Side-chain variation in a minibinder directed at the toxin CcdB

The surface that the binder covers on the toxin CcdB, from an unclassified Bosea, combines one face of a helix with neighbouring strands and loops. It is largely nonpolar, with threonines and an aspartate among its leucines and other hydrophobic residues.

Target sequence: MAQYDVYEHPGERLRAEYPFVIDLQADLLSSFDTRVIVPLRRAELLPAIKRLNPSFTVDGIKVVLVPTEIVAIRRNLLGPPVTSLAKEHFAITAALDLMLTGI

Starting binder, 76 residues: SKKILNKKEKAELLKDADPPSAHILLLFYEVFMKRPGATKKEAKKFIKNLKKFAKAKGLDQKLADKIEKVIKKAFS

Modelled complex:
């Protein structure tokens, strides 16, 4: 379980629109029972605001990051990781930064 | 370039906050403070938006106020 690991969305009813979540947990808090996640929404369901909602392909599905829906959940709700988006960390952190700074 | 709180200082900052508030607000603090070349003007905008975000999400506003003070001191 590492930062930028991607999981199947824990809410079964939400998977049609949000197939995955990404773990953004900071290192300091990695021992807590909770993880900070941001949902990944199917790209066709969200109008593109490119830098705020960067897009990725996960398990053959085009998705976009939805930083405004950031939430903390219990770690035991997350199954095994599907993949990692660690190599996309610049785009992900830039989106979080843009959401609050508007640069 | 700006002094980021160490682990002990972060733990003290977060000790009274609920886990969702601690996790989310610390993430944004780290994202902003790790940005190279952040200006005082950008810090003021970040603080304003962080407090607005915390209110909209029902996050601990006392923690957001503490983060404001930490950032202001780092950019003073």
């Amino acid at each position: 379980m590492a930062q930028y690991d991607v999981y199947e969305h824990p809410g079964e009813r939400l998977r049609a629109e949000y197939p995955f979540v990404i773990d953004l947990q900071a290192d300091l808090l990695s021992s807590f029972d909770t993880r900070v996640i941001v949902p990944l929404r199917r790209a066709e369901l969200l109008p593109a605001i490119k830098r705020l909602n960067p897009s990725f392909t996960v398990d053959g599905i085009k998705v976009v990051l939805v930083p405004t829906e950031i939430v903390a959940i219990r770690r035991n709700l997350l199954g095994p990781p599907v993949t990692s988006l660690a190599k996309e960390h610049f785009a992900i952190t830039a989106a979080l930064d843009l959401m609050l700074t508007g640069i | 370039s700006k002094k980021i709180l160490n682990k002990k200082e972060k733990a003290e900052l977060l000790k009274d906050a609920d886990p969702p508030s601690a996790h989310i607000l610390l993430l944004f603090y780290e994202v902003f403070m790790k940005r190279p070349g952040a200006t005082k003007k950008e810090a003021k905008k970040f603080i304003k938006n962080l407090k607005k975000f915390a209110k909209a999400k029902g996050l601990d506003q006392k923690l957001a106020d503490k983060i404001e003070k930490v950032i202001k001191k780092a950019f003073s």

The binder's second helix lies across this surface, its third meets the target around Leu100 and Thr101, and its first reaches target Leu28. All structures and outcomes are computed, and none is measured in the laboratory. Each design is compared with the parent sequence, the best one up to that point.

1. With threonine in place of Val31, predicted binding is on par with that of the parent sequence. Valine, in the second helix, rests against target Leu96 and Asp97, whereas threonine meets target Thr93. Their similar size and branching may explain the tolerance. The swap is not kept.

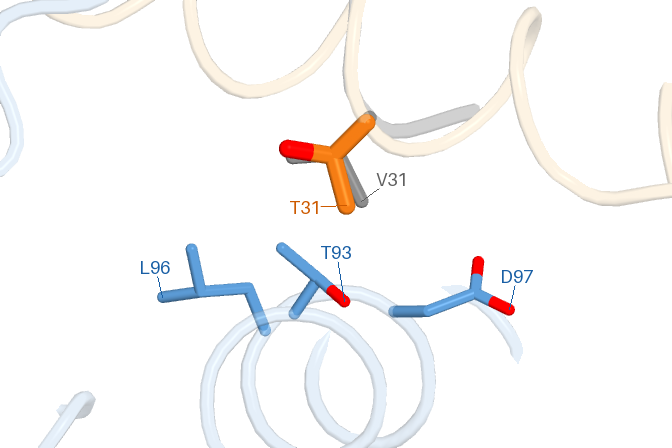
Threonine in place of Val31 beside target Thr93, Leu96 and Asp97, with the old side chain gray, the new one orange and the target's residues blue. Throughout, dashed lines are the polar contacts of just the one model drawn; the text counts only contacts that most of the models share.

2. The sequence containing alanine in place of Leu27 and lysine in place of Arg35 is predicted to bind more loosely and is set aside. In the parent, Leu27 of the second helix touches target Leu24, while the loop residue Arg35 forms a salt bridge with target Asp97 and a hydrogen bond with target Thr101. The variant cannot be placed reliably, so neither swap can be singled out.

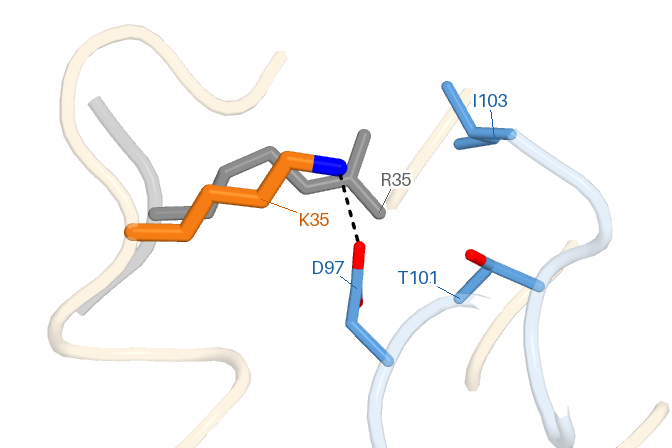
Lysine in place of Arg35, with target Asp97, Thr101 and Ile103.

3. Against the parent sequence, aspartate in place of Glu30 with valine in place of Lys57 gives weaker predicted binding, and both are dropped. Glu30, in the second helix, only grazes target Ala26, and Lys57, in the third, hydrogen-bonds to the backbone of target Thr68. The new contacts are uncertain, although both replacements generally suit helices less well.

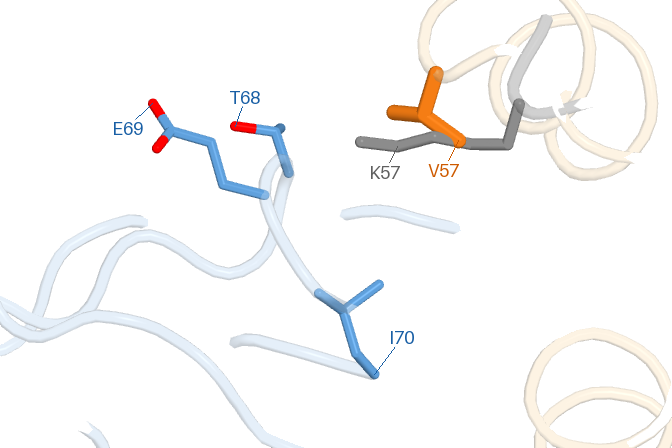
Valine in place of Lys57, with target Thr68, Glu69 and Ile70.

4. Modelling suggests that isoleucine in place of Leu27 with phenylalanine in place of Asn49 loosens binding, so the parent stands. Asn49, in the third helix, hydrogen-bonds to the backbone of target Leu100, which a phenylalanine side chain cannot do. Isoleucine alters the shape offered to target Leu24. Without a dependable model of the complex, either could be responsible.

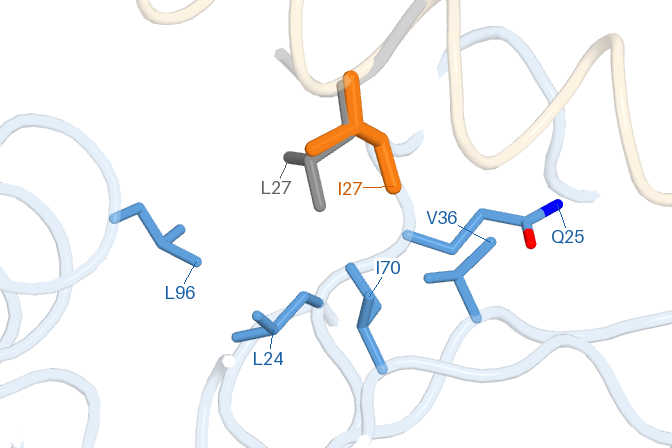
Isoleucine in place of Leu27, with target Leu24, Val36, Ile70 and Leu96.

5. With phenylalanine in place of His23, computed binding is about equal to that of the parent sequence, which is retained. Both rings reach from the second helix to target Gln25, Thr34 and Val36. Phenylalanine gives up hydrogen bonds to target Gln25 and Thr34 and contact with target Leu29 and Phe32, suggesting that these bring little net benefit.

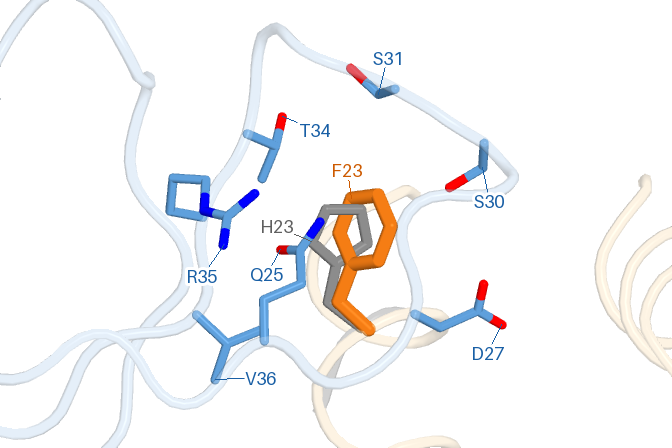
Phenylalanine in place of His23, with target Gln25, Thr34 and Val36.

6. The sequence containing tyrosine in place of both Leu27 and Asn49 is expected to bind more loosely and is not kept. Its position on the target is unresolved. Bulky rings may fit poorly where smaller side chains meet target Leu24 and Leu100, but their effects cannot be separated.

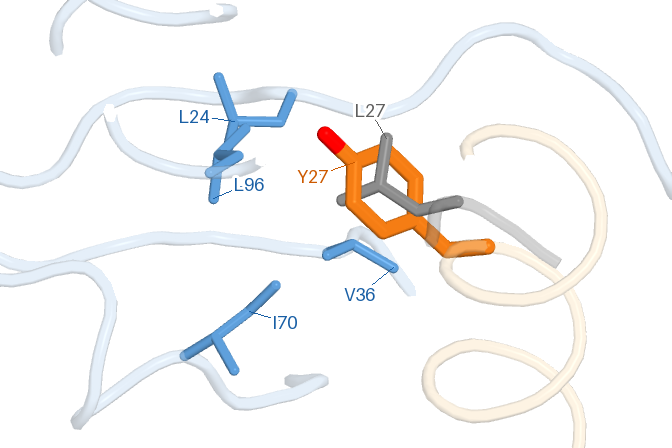
Tyrosine in place of Leu27, with target Leu24, Val36, Ile70 and Leu96.

7. Relative to the parent sequence, leucine in place of Phe28 gives far stronger predicted binding and is carried forward. Phenylalanine extends from the second helix to target Ile70, Leu96, Met99 and Leu100, of which leucine keeps only Leu96 and Leu100. Added contact therefore does not explain the gain. A smaller aliphatic side chain may let the binder settle more comfortably against the target helix.

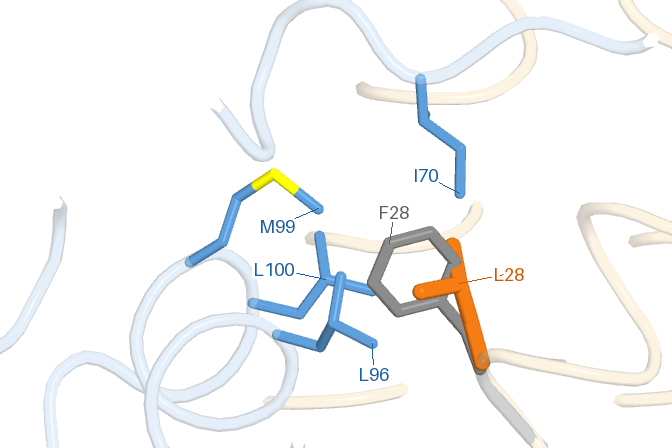
Leucine in place of Phe28, with target Ile70, Leu96, Met99 and Leu100.

8. Modelling suggests that tyrosine in place of Asn49 with phenylalanine in place of Lys57 greatly loosens binding, and neither is kept. The original residues tie the third helix to the target backbone at Leu100 and Thr68. Loss of these hydrogen bonds is a possible cause, but the variant's geometry is too uncertain to confirm it.

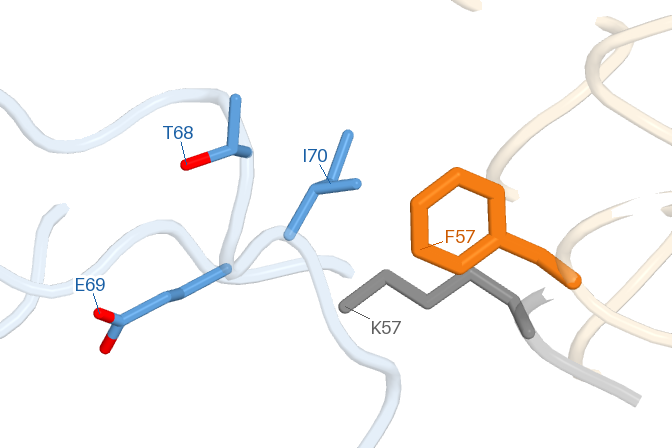
Phenylalanine in place of Lys57, with target Thr68, Glu69 and Ile70.

9. With phenylalanine in place of Pro19 and tyrosine in place of Arg35, predicted binding is far worse than that of the parent sequence, which stands. Pro19, early in the second helix, has no consistent target partner, whereas Arg35 pairs with target Asp97. Tyrosine cannot supply that charge, though no reliable arrangement emerges and the proline swap may also contribute.

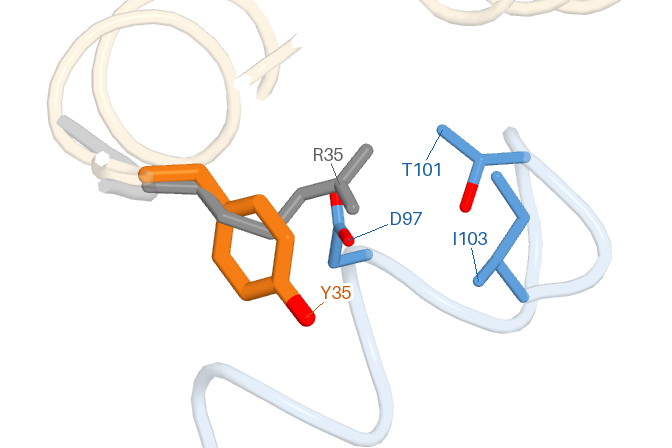
Tyrosine in place of Arg35, with target Asp97, Thr101 and Ile103.

10. The sequence containing arginine in place of Lys45 and leucine in place of Phe53 is predicted to bind more tightly and becomes the parent. Both lie in the third helix. Arginine preserves the hydrogen bond to the backbone of target Thr101. Phenylalanine lies against target Ile70, Met99 and Leu100, while leucine only brushes Ile70. Binder Leu26 gains contact with target Leu28, and binder Lys57 with target Ile70, suggesting a resettling that cannot be credited to either swap alone.

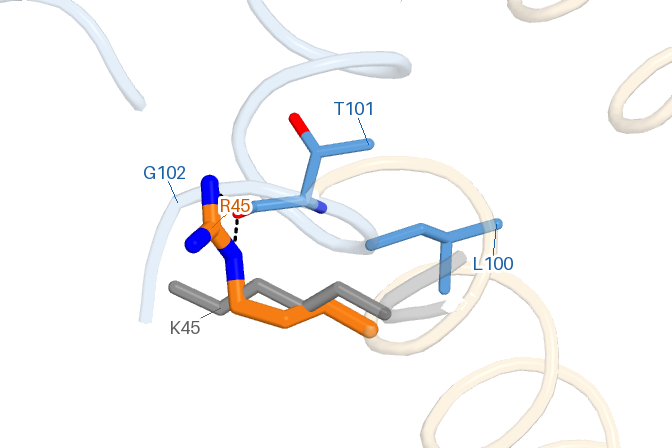
Arginine in place of Lys45, with target Leu100, Thr101 and Gly102.

11. Against the parent sequence, methionine in place of Lys10 gives weaker computed binding and is dropped. This first-helix position goes from skimming target Leu28 and Leu29 to resting on target Leu28. Binder Leu26 loses that same partner, and binder His23 shifts from target Val36 to Leu29, so the new contact may displace more useful ones.

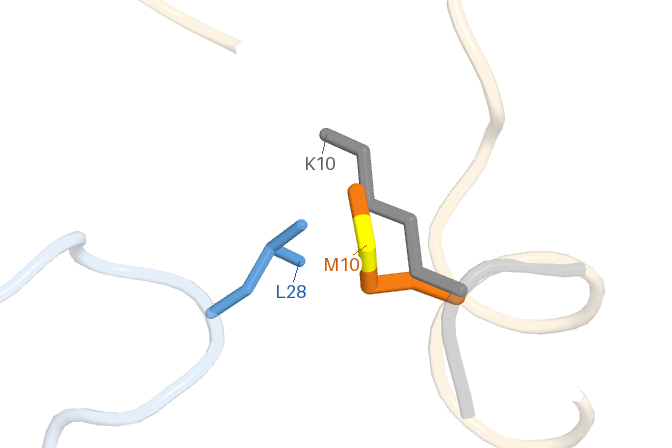
Methionine in place of Lys10, with target Leu28.

12. The modelled complex suggests that arginine in place of Pro20 leaves binding essentially unchanged, and the parent is retained. Either residue, near the start of the second helix, touches target Ala72. Arginine brings a like charge close to target Arg74, and binder Leu26 loses target Leu28, without an evident net cost.

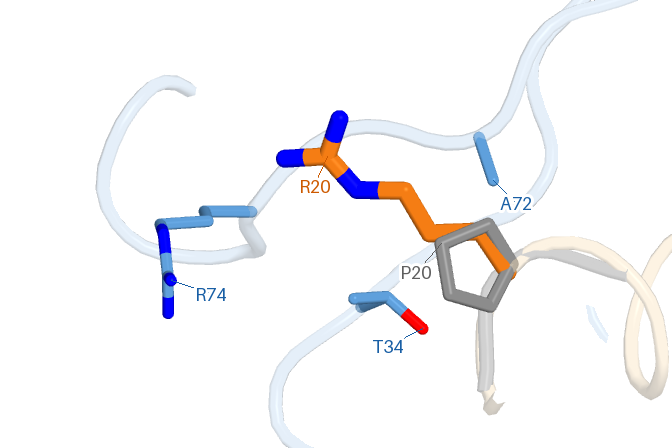
Arginine in place of Pro20, with target Thr34, Ala72 and Arg74.

13. With valine in place of Leu26, predicted binding is far worse than that of the parent sequence, so leucine stays. Contact from this second-helix position moves from target Leu28 to Leu29. Valine's shorter reach and lower helix preference may both matter, since the shift alone hardly explains so large a loss.

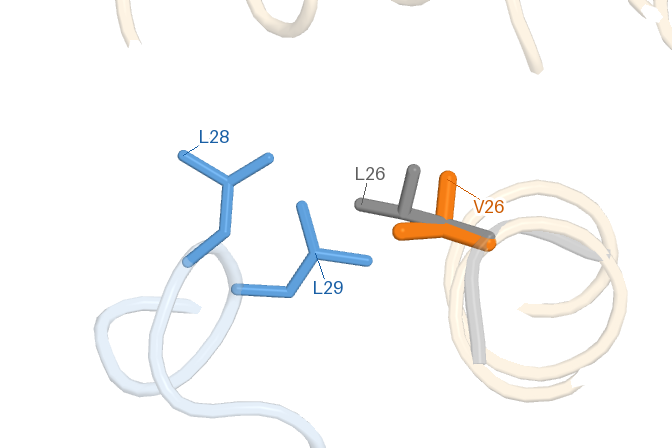
Valine in place of Leu26, with target Leu28 and Leu29.

14. The sequence containing glycine in place of His23 is predicted to bind far more tightly and becomes the parent. Histidine here hydrogen-bonds to target Ser31 and Thr34, whereas glycine scarcely reaches target Gln25, Leu29 and Val36. Binder Pro20, Ala22 and Leu27 gain contact with target Thr34, Phe32 and Leu96, respectively, although binder Ile24 loses target Ala72. Removing bulk probably lets the helix approach more closely, consistent with the neutral exchange of one ring for another in design 5.

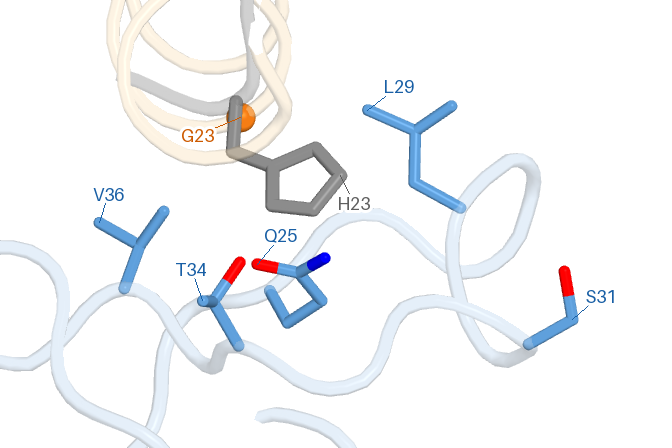
Glycine in place of His23, with target Gln25, Leu29, Ser31, Thr34 and Val36.

15. Relative to the parent sequence, valine in place of Ala22 gives weaker predicted binding and is not kept. Valine retains alanine's contact with target Phe32 and adds target Leu29, which binder Leu14 loses. The branched side chain may crowd this closely fitted part of the second helix.

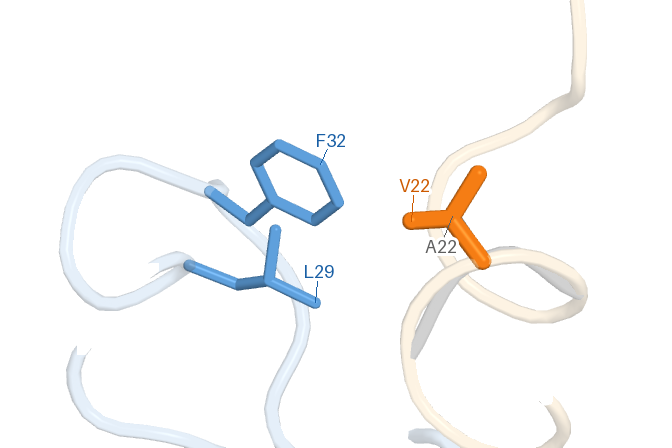
Valine in place of Ala22, with target Leu29 and Phe32.

16. The modelled complex suggests that asparagine in place of Arg35 with tryptophan in place of Asn49 greatly loosens binding, and both are dropped. The salt bridge to target Asp97 becomes a hydrogen bond, while tryptophan touches target Leu100 without bonding to its backbone. Binder Leu27 and Leu53 also lose target Leu96 and Met99, respectively. Either swap, or both, could account for the decline.

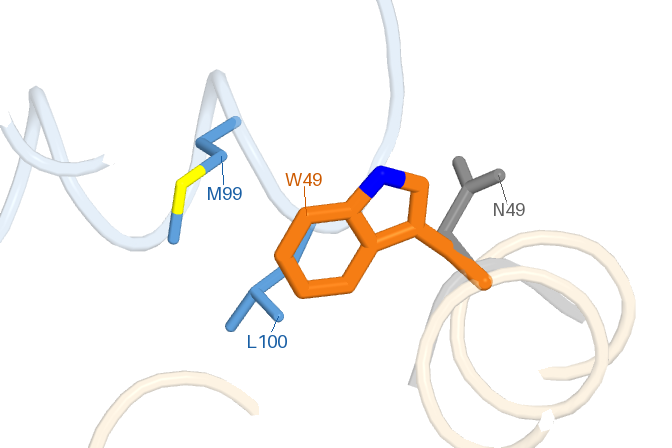
Tryptophan in place of Asn49, with target Met99 and Leu100.

17. With isoleucine in place of Lys57, predicted binding is on par with that of the parent sequence, which is retained. Lysine hydrogen-bonds to the backbone of target Thr68 and Ile70, while isoleucine only grazes Ile70. These bonds appear dispensable here, which cautions against blaming their loss for designs 3 and 8.

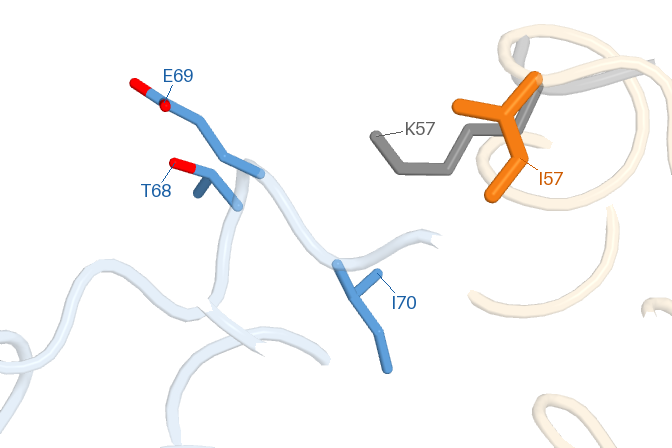
Isoleucine in place of Lys57, with target Thr68, Glu69 and Ile70.

The best sequence is design 14, with glycine in place of His23, leucine in place of Phe28 and Phe53, and arginine in place of Lys45. Its interface is confidently modelled, and its predicted binding is far better than that of the starting binder.

Final sequence: SKKILNKKEKAELLKDADPPSAGILLLLYEVFMKRPGATKKEAKRFIKNLKKLAKAKGLDQKLADKIEKVIKKAFS

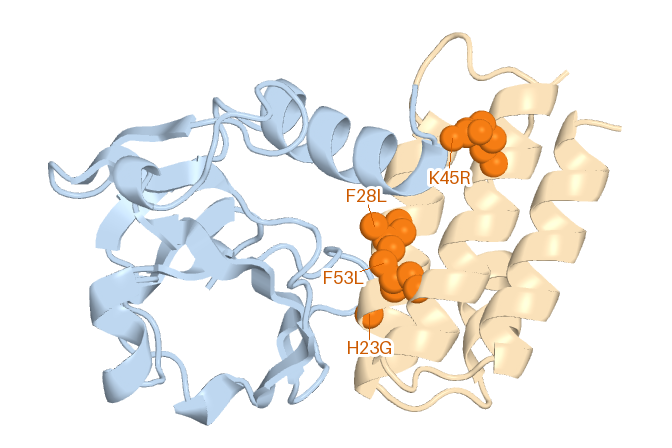
The whole final complex, with the target pale blue, the binder pale orange and the side chains that differ from the start as orange spheres.

The predictions favour a second helix that presents mainly aliphatic side chains. Binder Ile24 covers target Val36, Ile70 and Val71, Leu26 meets target Leu28 and Leu29, and Leu27 spans target Leu24 and Leu96. The clearest individual preferences are for leucine over phenylalanine at binder position 28, facing target Leu96 and Leu100, and glycine over a ring at position 23. Valine at binder positions 22 and 26 and methionine at position 10 are disfavoured.

Around target Leu100 and Thr101, the best model uses binder Phe46 and Leu50 for hydrophobic contact, though neither is varied, and Arg45 and Leu53 are favoured as a pair. The predictions also favour keeping binder Arg35 for its salt bridge to target Asp97 and Asn49 for its backbone hydrogen bond, and avoiding aromatic residues at both, although this evidence comes only from paired swaps. Binder positions 20, 31 and 57 tolerate the single swaps tried. Overall, predicted binding to this surface appears to benefit more from a close fit than from larger side chains.